The target is a NAC domain-containing protein from Jatropha curcas.

Target sequence: MANAPVLFAQNLPLGWRFAPTDQQLVGHYLKRKRHGDPIDGSDIIEVIKFCNYNPWDLAGLSKNKSTDKVWFFFYLREYRNNSGLAKRKAGNGYWKITGDPRSVTQEGSDEEIGTKRILVFHNPDATHWVMHEYEYTAELNSPIQVIATLCFMKLTA

Starting minibinder: MLDEEEIRRAIRILRAFGFEIEPDYDPEEFWKLNPDELVKMAQRLANQYGWDDILEAIERRADEDEDEDEEEQ

Structure prediction before any mutation:
């Protein structure tokens, strides 16, 4: 699988890193990906078959030698039949939701454009791997139309 | 040499695309290292994206939230 464009990670001025805010992740990057628009200048990796990976395997996909141990991914969140619950098993463990979902608003406004969830990887006990999972929800006319949800992940160790 | 206003504009553009200064870097050292590359990178980002609306919104919000742009000193 080809990695995300390395243009900006390798061409950033000395002392700069990719560290978008929640509003930028949802309102710019996730929105553009959902619309099929190009996304240049980012260290975001598209993951196929997200549930096949442990988080350390995901971190290993990055060519960025991150000193802050933060990585960014797009993936499709799949759902179990009948229950509508997201599939949270991955690799040799599972992602456990921690806390309630939080609203993400459009920059400069009160308009909710998405949500954020925090999950911790367990294998079988809690690990230090944390995922911030984002979902773009603006312009939805019905909450019941999704078979798989495009998500953005900020992974930390 | 580039003046402070050009550097500030470049920083705002990079931040609009989700880039930030590493926490370990000294801002004064940053000024001396690669100001030309900073401005060139900001220009490439602004030119590569069709993001006129985003840039306008960020400029309005940056003026309201940051409020220190009216004085270069």
């Amino acid at each position: 699988m080809a990695n995300a464009p390395v243009l900006f990670a390798q061409n950033l001025p000395l002392g700069w890193r990719f560290a978008p805010t929640d509003q930028q992740l949802v309102g710019h990057y996730l929105k553009r990906k959902r619309h099929g628009d190009p996304i240049d200048g980012s260290d975001i990796i598209e993951v196929i078959k997200f549930c096949n990976y442990n988080p350390w395997d995901l971190a290993g996909l990055s060519k960025n030698k991150s000193t802050d141990k933060v990585w960014f991914f797009f993936y499709l969140r799949e759902y179990r039949n009948n229950s509508g619950l997201a599939k949270r098993k991955a690799g040799n463990g599972y992602w456990k939701i921690t806390g309630d979902p939080r609203s993400v608003t459009q920059e400069g406004s009160d308009e909710e454009i998405g949500t954020k969830r925090i999950l911790v990887f367990h294998n079988p006990d809690a690990t230090h791997w944390v995922m911030h999972e984002y979902e773009y929800t603006a312009e939805l006319n019905s909450p019941i139309q999704v078979i798989a949800t495009l998500c953005f992940m900020k992974l930390t160790a | 040499m580039l003046d402070e206003e050009e550097i500030r504009r470049a920083i705002r553009i990079l931040r609009a695309f989700g880039f930030e200064i590493e926490p370990d870097y000294d801002p004064e050292e940053f000024w001396k290292l690669n100001p030309d590359e900073l401005v060139k990178m900001a220009q490439r980002l602004a030119n590569q994206y069709g993001w006129d609306d985003i840039l306008e919104a960020i400029e309005r919000r940056a003026d309201e939230d940051e409020d220190e742009d009216e004085e270069e000193q």

All structures and effects on binding described here were computed, and none was measured by experiment.

## Mutant 1: E20G/L38V/R61F

With E20G/L38V/R61F, the binder was predicted to bind about as well as before, and the starting design was kept. On the binder's strand, G20 lost glutamate's contact with target A19 but preserved the backbone hydrogen bond to target R17, which needs no side chain. V38 still met target W16 and added P13, while F61 made no lasting contact.

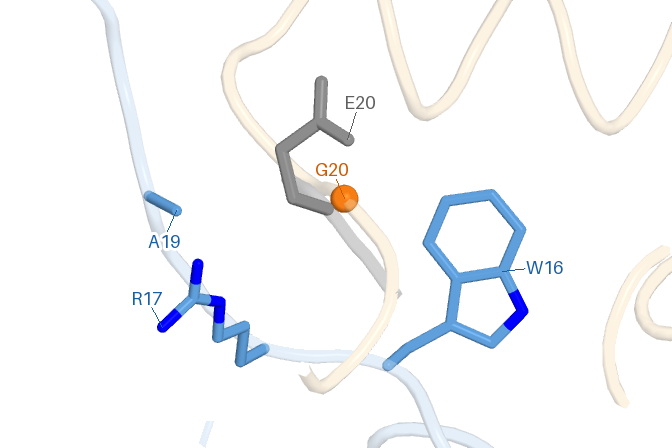
E20G beside target W16, R17 and A19, with the old side chain gray, the new one orange and target residues blue. These views use one predicted model apiece and draw its polar contacts as dashes; the text follows the consensus of the predictions, so the two can differ.

## Mutant 2: L14V/E20Y/E22F

The predicted affinity of L14V/E20Y/E22F was far lower than that of the best design so far. No reliable complex emerged. Binder L14 had rested against target W16, while E20 and E22 had bonded to the backbone of target R17 and G15; the loss could not be assigned to one replacement.

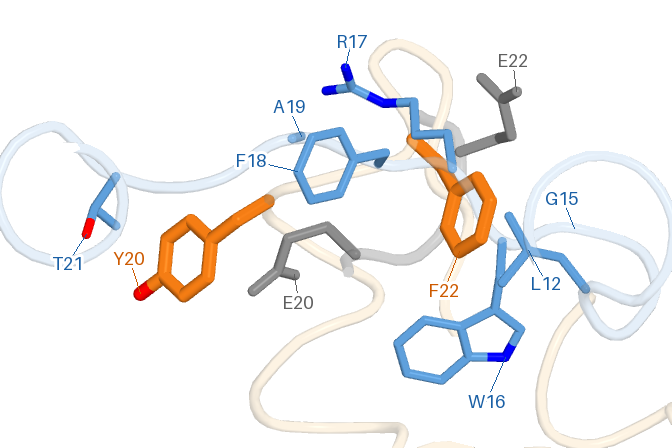
E20Y and E22F, laid onto the earlier pose, near target G15, W16, R17 and A19.

## Mutant 3: E20L

Against the target, E20L was predicted to perform worse than the best design so far, and its placement was uncertain. Since glycine had been tolerated here, a bulky, greasy side chain beside target R17 and A19 may have been the trouble, more than the missing charge.

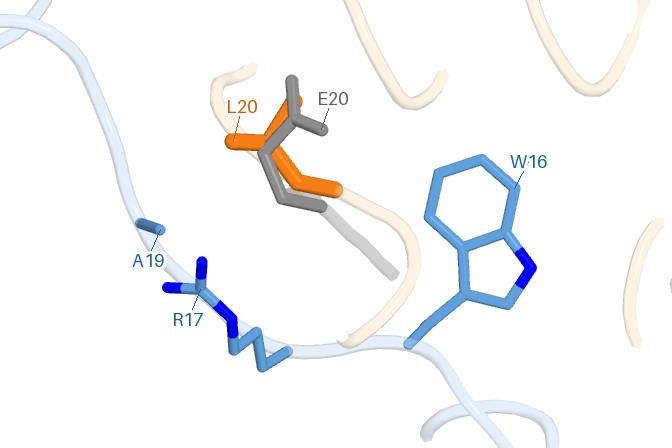
E20L near target W16, R17 and A19.

## Mutant 4: F19Y/L33E/R61N

Between F19Y/L33E/R61N and the best design so far, neither was the better predicted binder. Binder Y19 kept the ring's contacts with target L12, W16 and F18, and its added hydrogen bond to the target S42 backbone brought no evident gain. Binder E33 stayed off the interface, and N61 only grazed it.

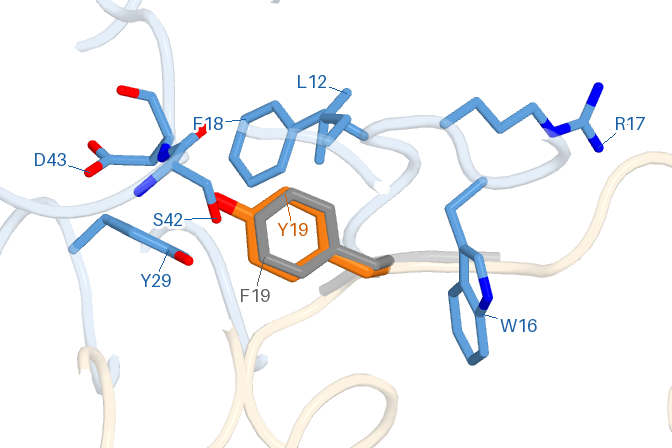
F19Y among target L12, W16, F18 and S42.

## Mutant 5: R60L

R60L left predicted binding about where it was. Neither side chain, in the binder's third helix, made steady contact with the target.

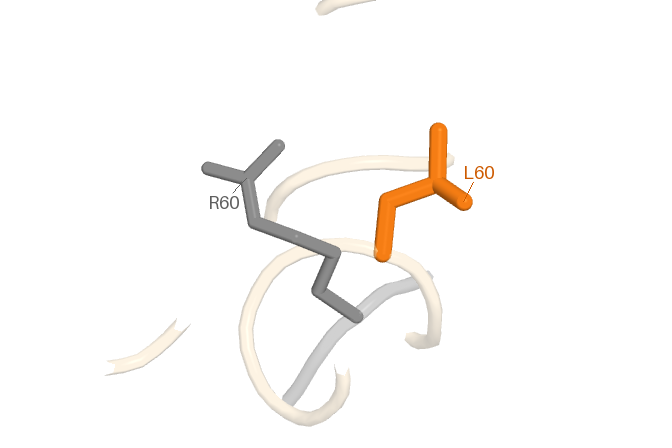
R60L, with the old binder laid onto the new pose and no target residue close enough to draw.

## Mutant 6: Q48A/Y49D/E64R

The computed affinity of Q48A/Y49D/E64R was higher, making it the best design so far. In the binder's loop, Y49 had engaged target H28 and D40, whereas D49 only brushed R32; A48 and R64 made no steady contact. However, binder G50 now hydrogen-bonded through its backbone to target R32, and binder W51 settled against target Y29 and R32. Shrinking the loop's side chains may have let it reseat, though no replacement was tested alone.

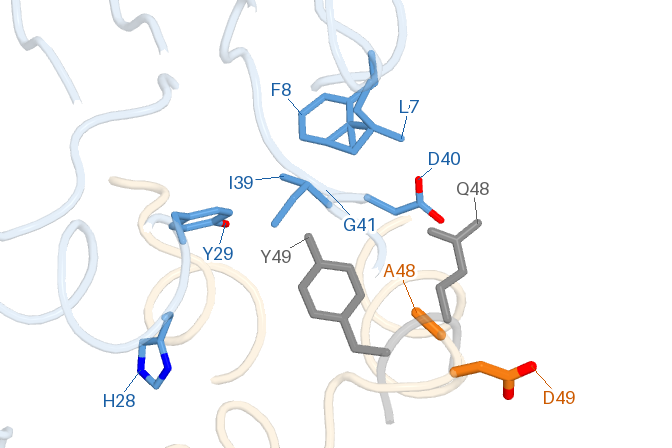
Y49D and Q48A near target F8, H28, Y29 and D40.

## Mutant 7: R44W

In the model, R44W performed on a par with the best design so far and was not retained. Arginine in the binder's second helix had skimmed target N11, while tryptophan lay against F8, D40 and G41. The added contact gave no clear advantage.

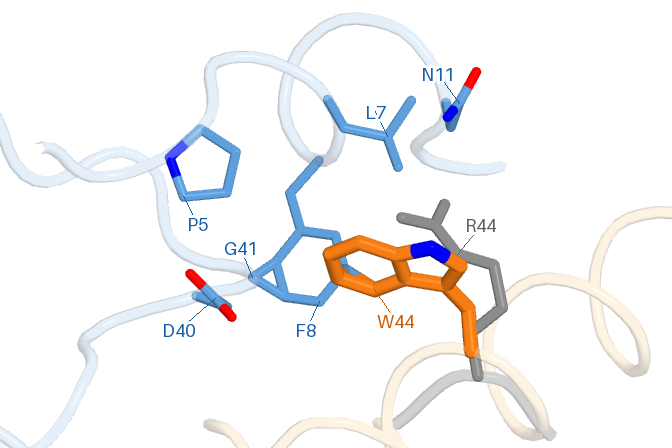
R44W near target F8, N11, D40 and G41.

## Mutant 8: N34Q

Of N34Q and the best design so far, the better predicted binder was the mutant, which was carried forward. This binder loop residue kept its hydrogen bond to the backbone of target L14 and now also leaned on that residue, probably thanks to glutamine's extra methylene. Binder M41 and L45 gained contacts with target N11 and F8, respectively.

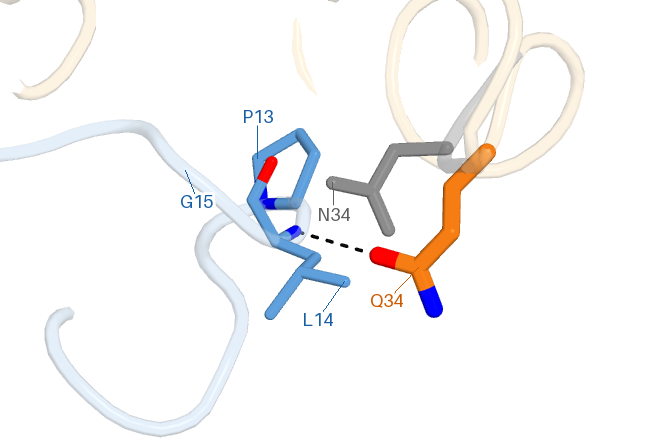
N34Q beside target P13, L14 and G15.

## Mutant 9: R15K/F19Q/R61Y

With R15K/F19Q/R61Y, predicted binding ended up far worse, and no dependable pose was found. Binder R15 had contacted target W16 and Q24, and R61 had hardly reached the target. A plausible cause was polar glutamine replacing the binder's F19 ring amid nonpolar target L12, W16 and F18, but this was not isolated.

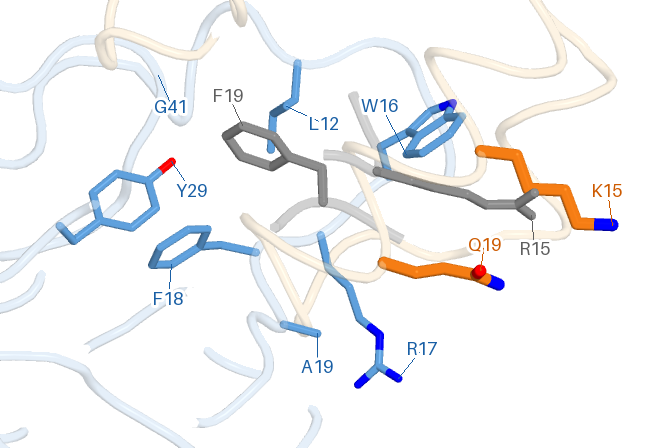
F19Q and R15K, laid onto the earlier pose, near target L12, W16, F18 and A19.

## Mutant 10: L14V/F17L/G18H

The modelled affinity of L14V/F17L/G18H was far below that of the best design so far, with no trustworthy complex. Binder L14 had covered target P13 and W16, F17 had bonded through its backbone to target Y29, and G18 had paired with the target A19 backbone. Histidine may have strained the turn into the binder's strand, although the other replacements could also have contributed.

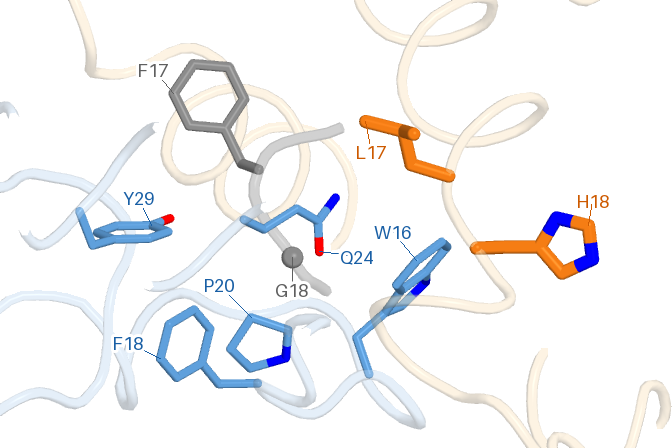
G18H and F17L, laid onto the earlier pose, near target F18, P20, Q24 and Y29.

## Mutant 11: R60L

Tried on the updated binder, R60L was again predicted to match the best design so far and was set aside. The position remained out of contact with the target.

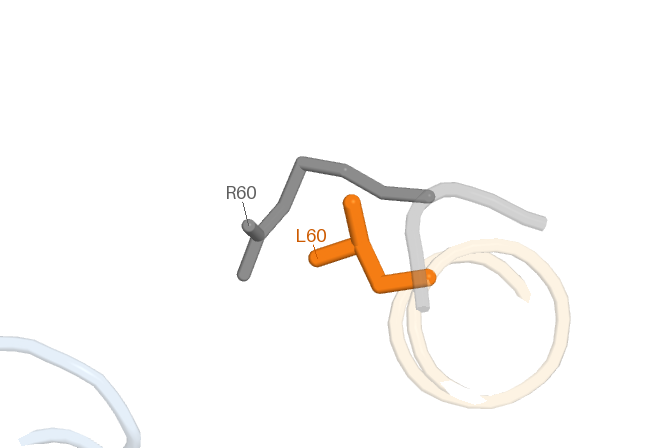
R60L, with no target residue near enough to show.

## Mutant 12: R15F/Q34A/E37K

Between R15F/Q34A/E37K and the best design so far, the prediction favored the existing design. Binder F15 preserved the contacts with target W16 and Q24, and K37 reached target N11 and P13. A34, however, lost both interactions with target L14, which may have outweighed these contacts and a new salt bridge from binder E20 to target R17.

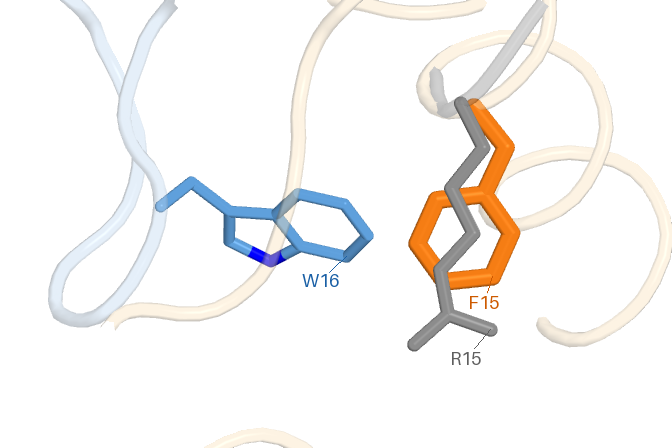
R15F beside target W16.

## Mutant 13: I11K/G50N/R61Q

I11K/G50N/R61Q left the binder with far worse predicted binding. K11 still touched target W16, N50 kept its backbone bond to target R32 and added side-chain contact, and Q61 lost a faint touch on target E107. Binder L14 and F30 slipped off target P13 and W16, respectively. A charge beside W16 may have disturbed this nonpolar cluster, but the contacts did not fully explain so large a drop.

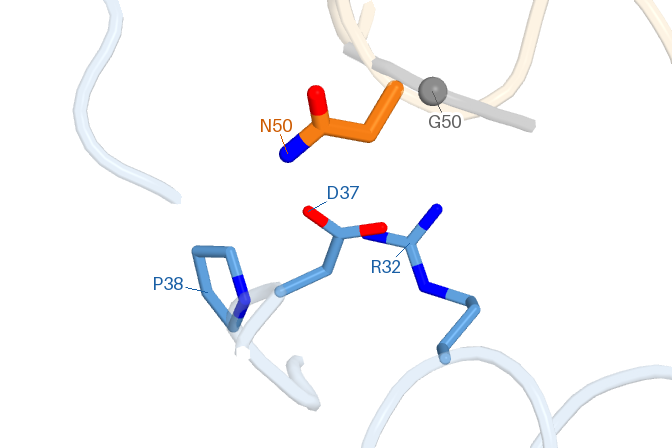
G50N near target R32, D37 and P38.

## Mutant 14: L14F/F17N/F19R

Predicted affinity was far lower for L14F/F17N/F19R than for the best design so far, and the binder could not be placed with confidence. All three binder positions had touched the target, at P13, Y29 and the patch around W16. Arginine at 19 seemed poorly suited to that nonpolar patch, though its share of the loss was unknown.

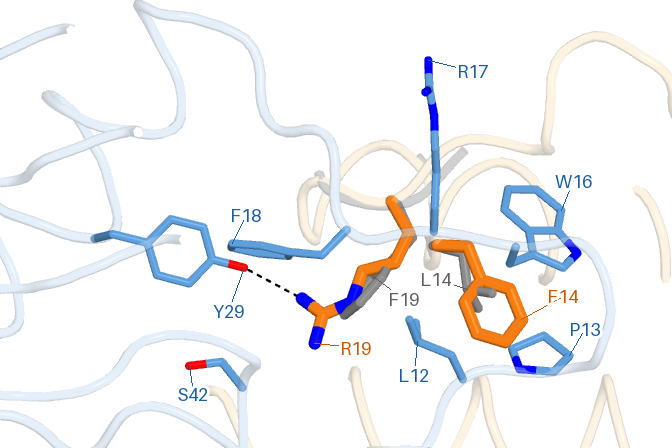
F19R and L14F, laid onto the earlier pose, near target L12, P13, W16 and F18.

## Mutant 15: F17N

On its own, F17N was predicted to perform worse than the best design so far. The backbone bond to target Y29 survived, but binder L14 and M41 lost touch with target P13 and N11, respectively. The ring at the end of the binder's first helix thus seemed to support the surrounding packing.

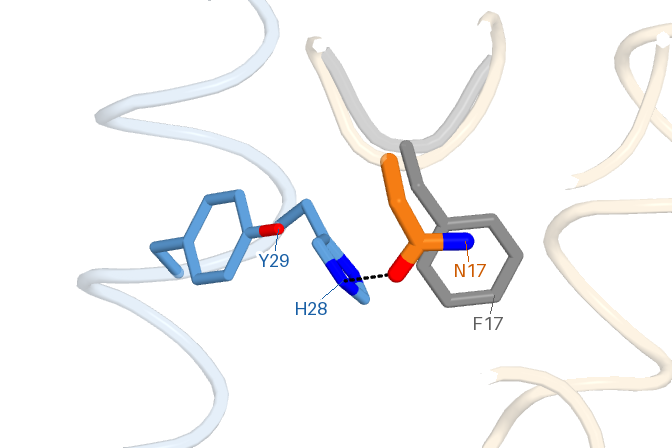
F17N beside target H28 and Y29.

## Mutant 16: R15L/P23Q/L45Y

Of R15L/P23Q/L45Y and the best design so far, the latter was by far the better predicted binder. Binder L15 kept the contacts with target W16 and Q24, and Q23 lost a marginal one with target R17. Binder L45 had sat against target F8, whereas Y45 only grazed it, suggesting a poor fit for the larger ring. Binder E20 formed a salt bridge with target R17, which did not compensate.

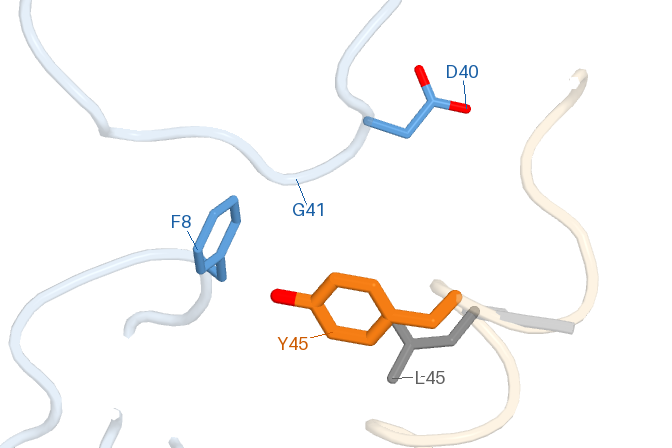
L45Y near target F8, D40 and G41.

## Mutant 17: A16G/E22L/A57L

With A16G/E22L/A57L, the binder was predicted to bind better, and all three replacements were kept. G16 lost a backbone bond to target Q24, while L22 preserved glutamate's backbone bond to target G15 and its contacts with G15 and R17. In the third helix, L57 reached target H28, which alanine had not, and binder D53 gained a salt bridge to target R32. Anchoring this helix may explain the gain, though the replacements were not separated.

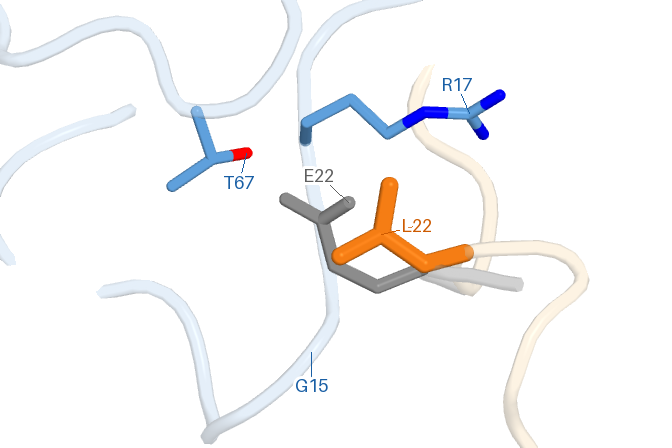
E22L near target G15, R17 and T67.

## Overall best design

The best design carried A16G/E22L/N34Q/Q48A/Y49D/A57L/E64R. It had a confidently modelled interface and was predicted to bind far better than the start.

Final sequence: MLDEEEIRRAIRILRGFGFEILPDYDPEEFWKLQPDELVKMAQRLANADGWDDILELIERRADRDEDEDEEEQ

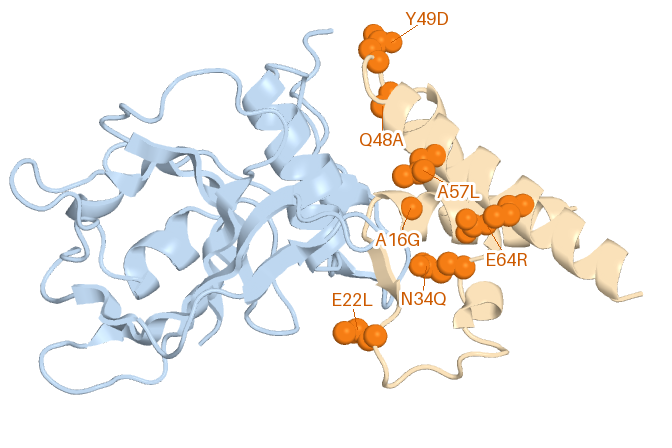
The final complex, with the target pale blue, the binder pale orange and side chains that differ from the start as orange spheres.

## What the target wants

The predictions favored a binder strand running along target G15 to A19, held by backbone bonds from binder positions 18, 20 and 22. Around it, they favored nonpolar cover for target F8, L12, P13, W16 and F18: an aromatic ring at binder 19, supported by I11, L14, F17, F30, L38, M41 and L45. Glutamine at binder 34 suited target L14. At a second patch, binder G50, W51 and D53 engaged target R32, with W51 also against Y29 and binder I54 and L57 against target H28.

The predictions argued against leucine at binder 20 and asparagine at 17. Less certainly, because other replacements accompanied them, they disfavored polar or charged residues at 11 and 19, resizing L14, replacing G18, alanine at 34 and tyrosine at 45. Changes at binder 44 and 60 made little predicted difference.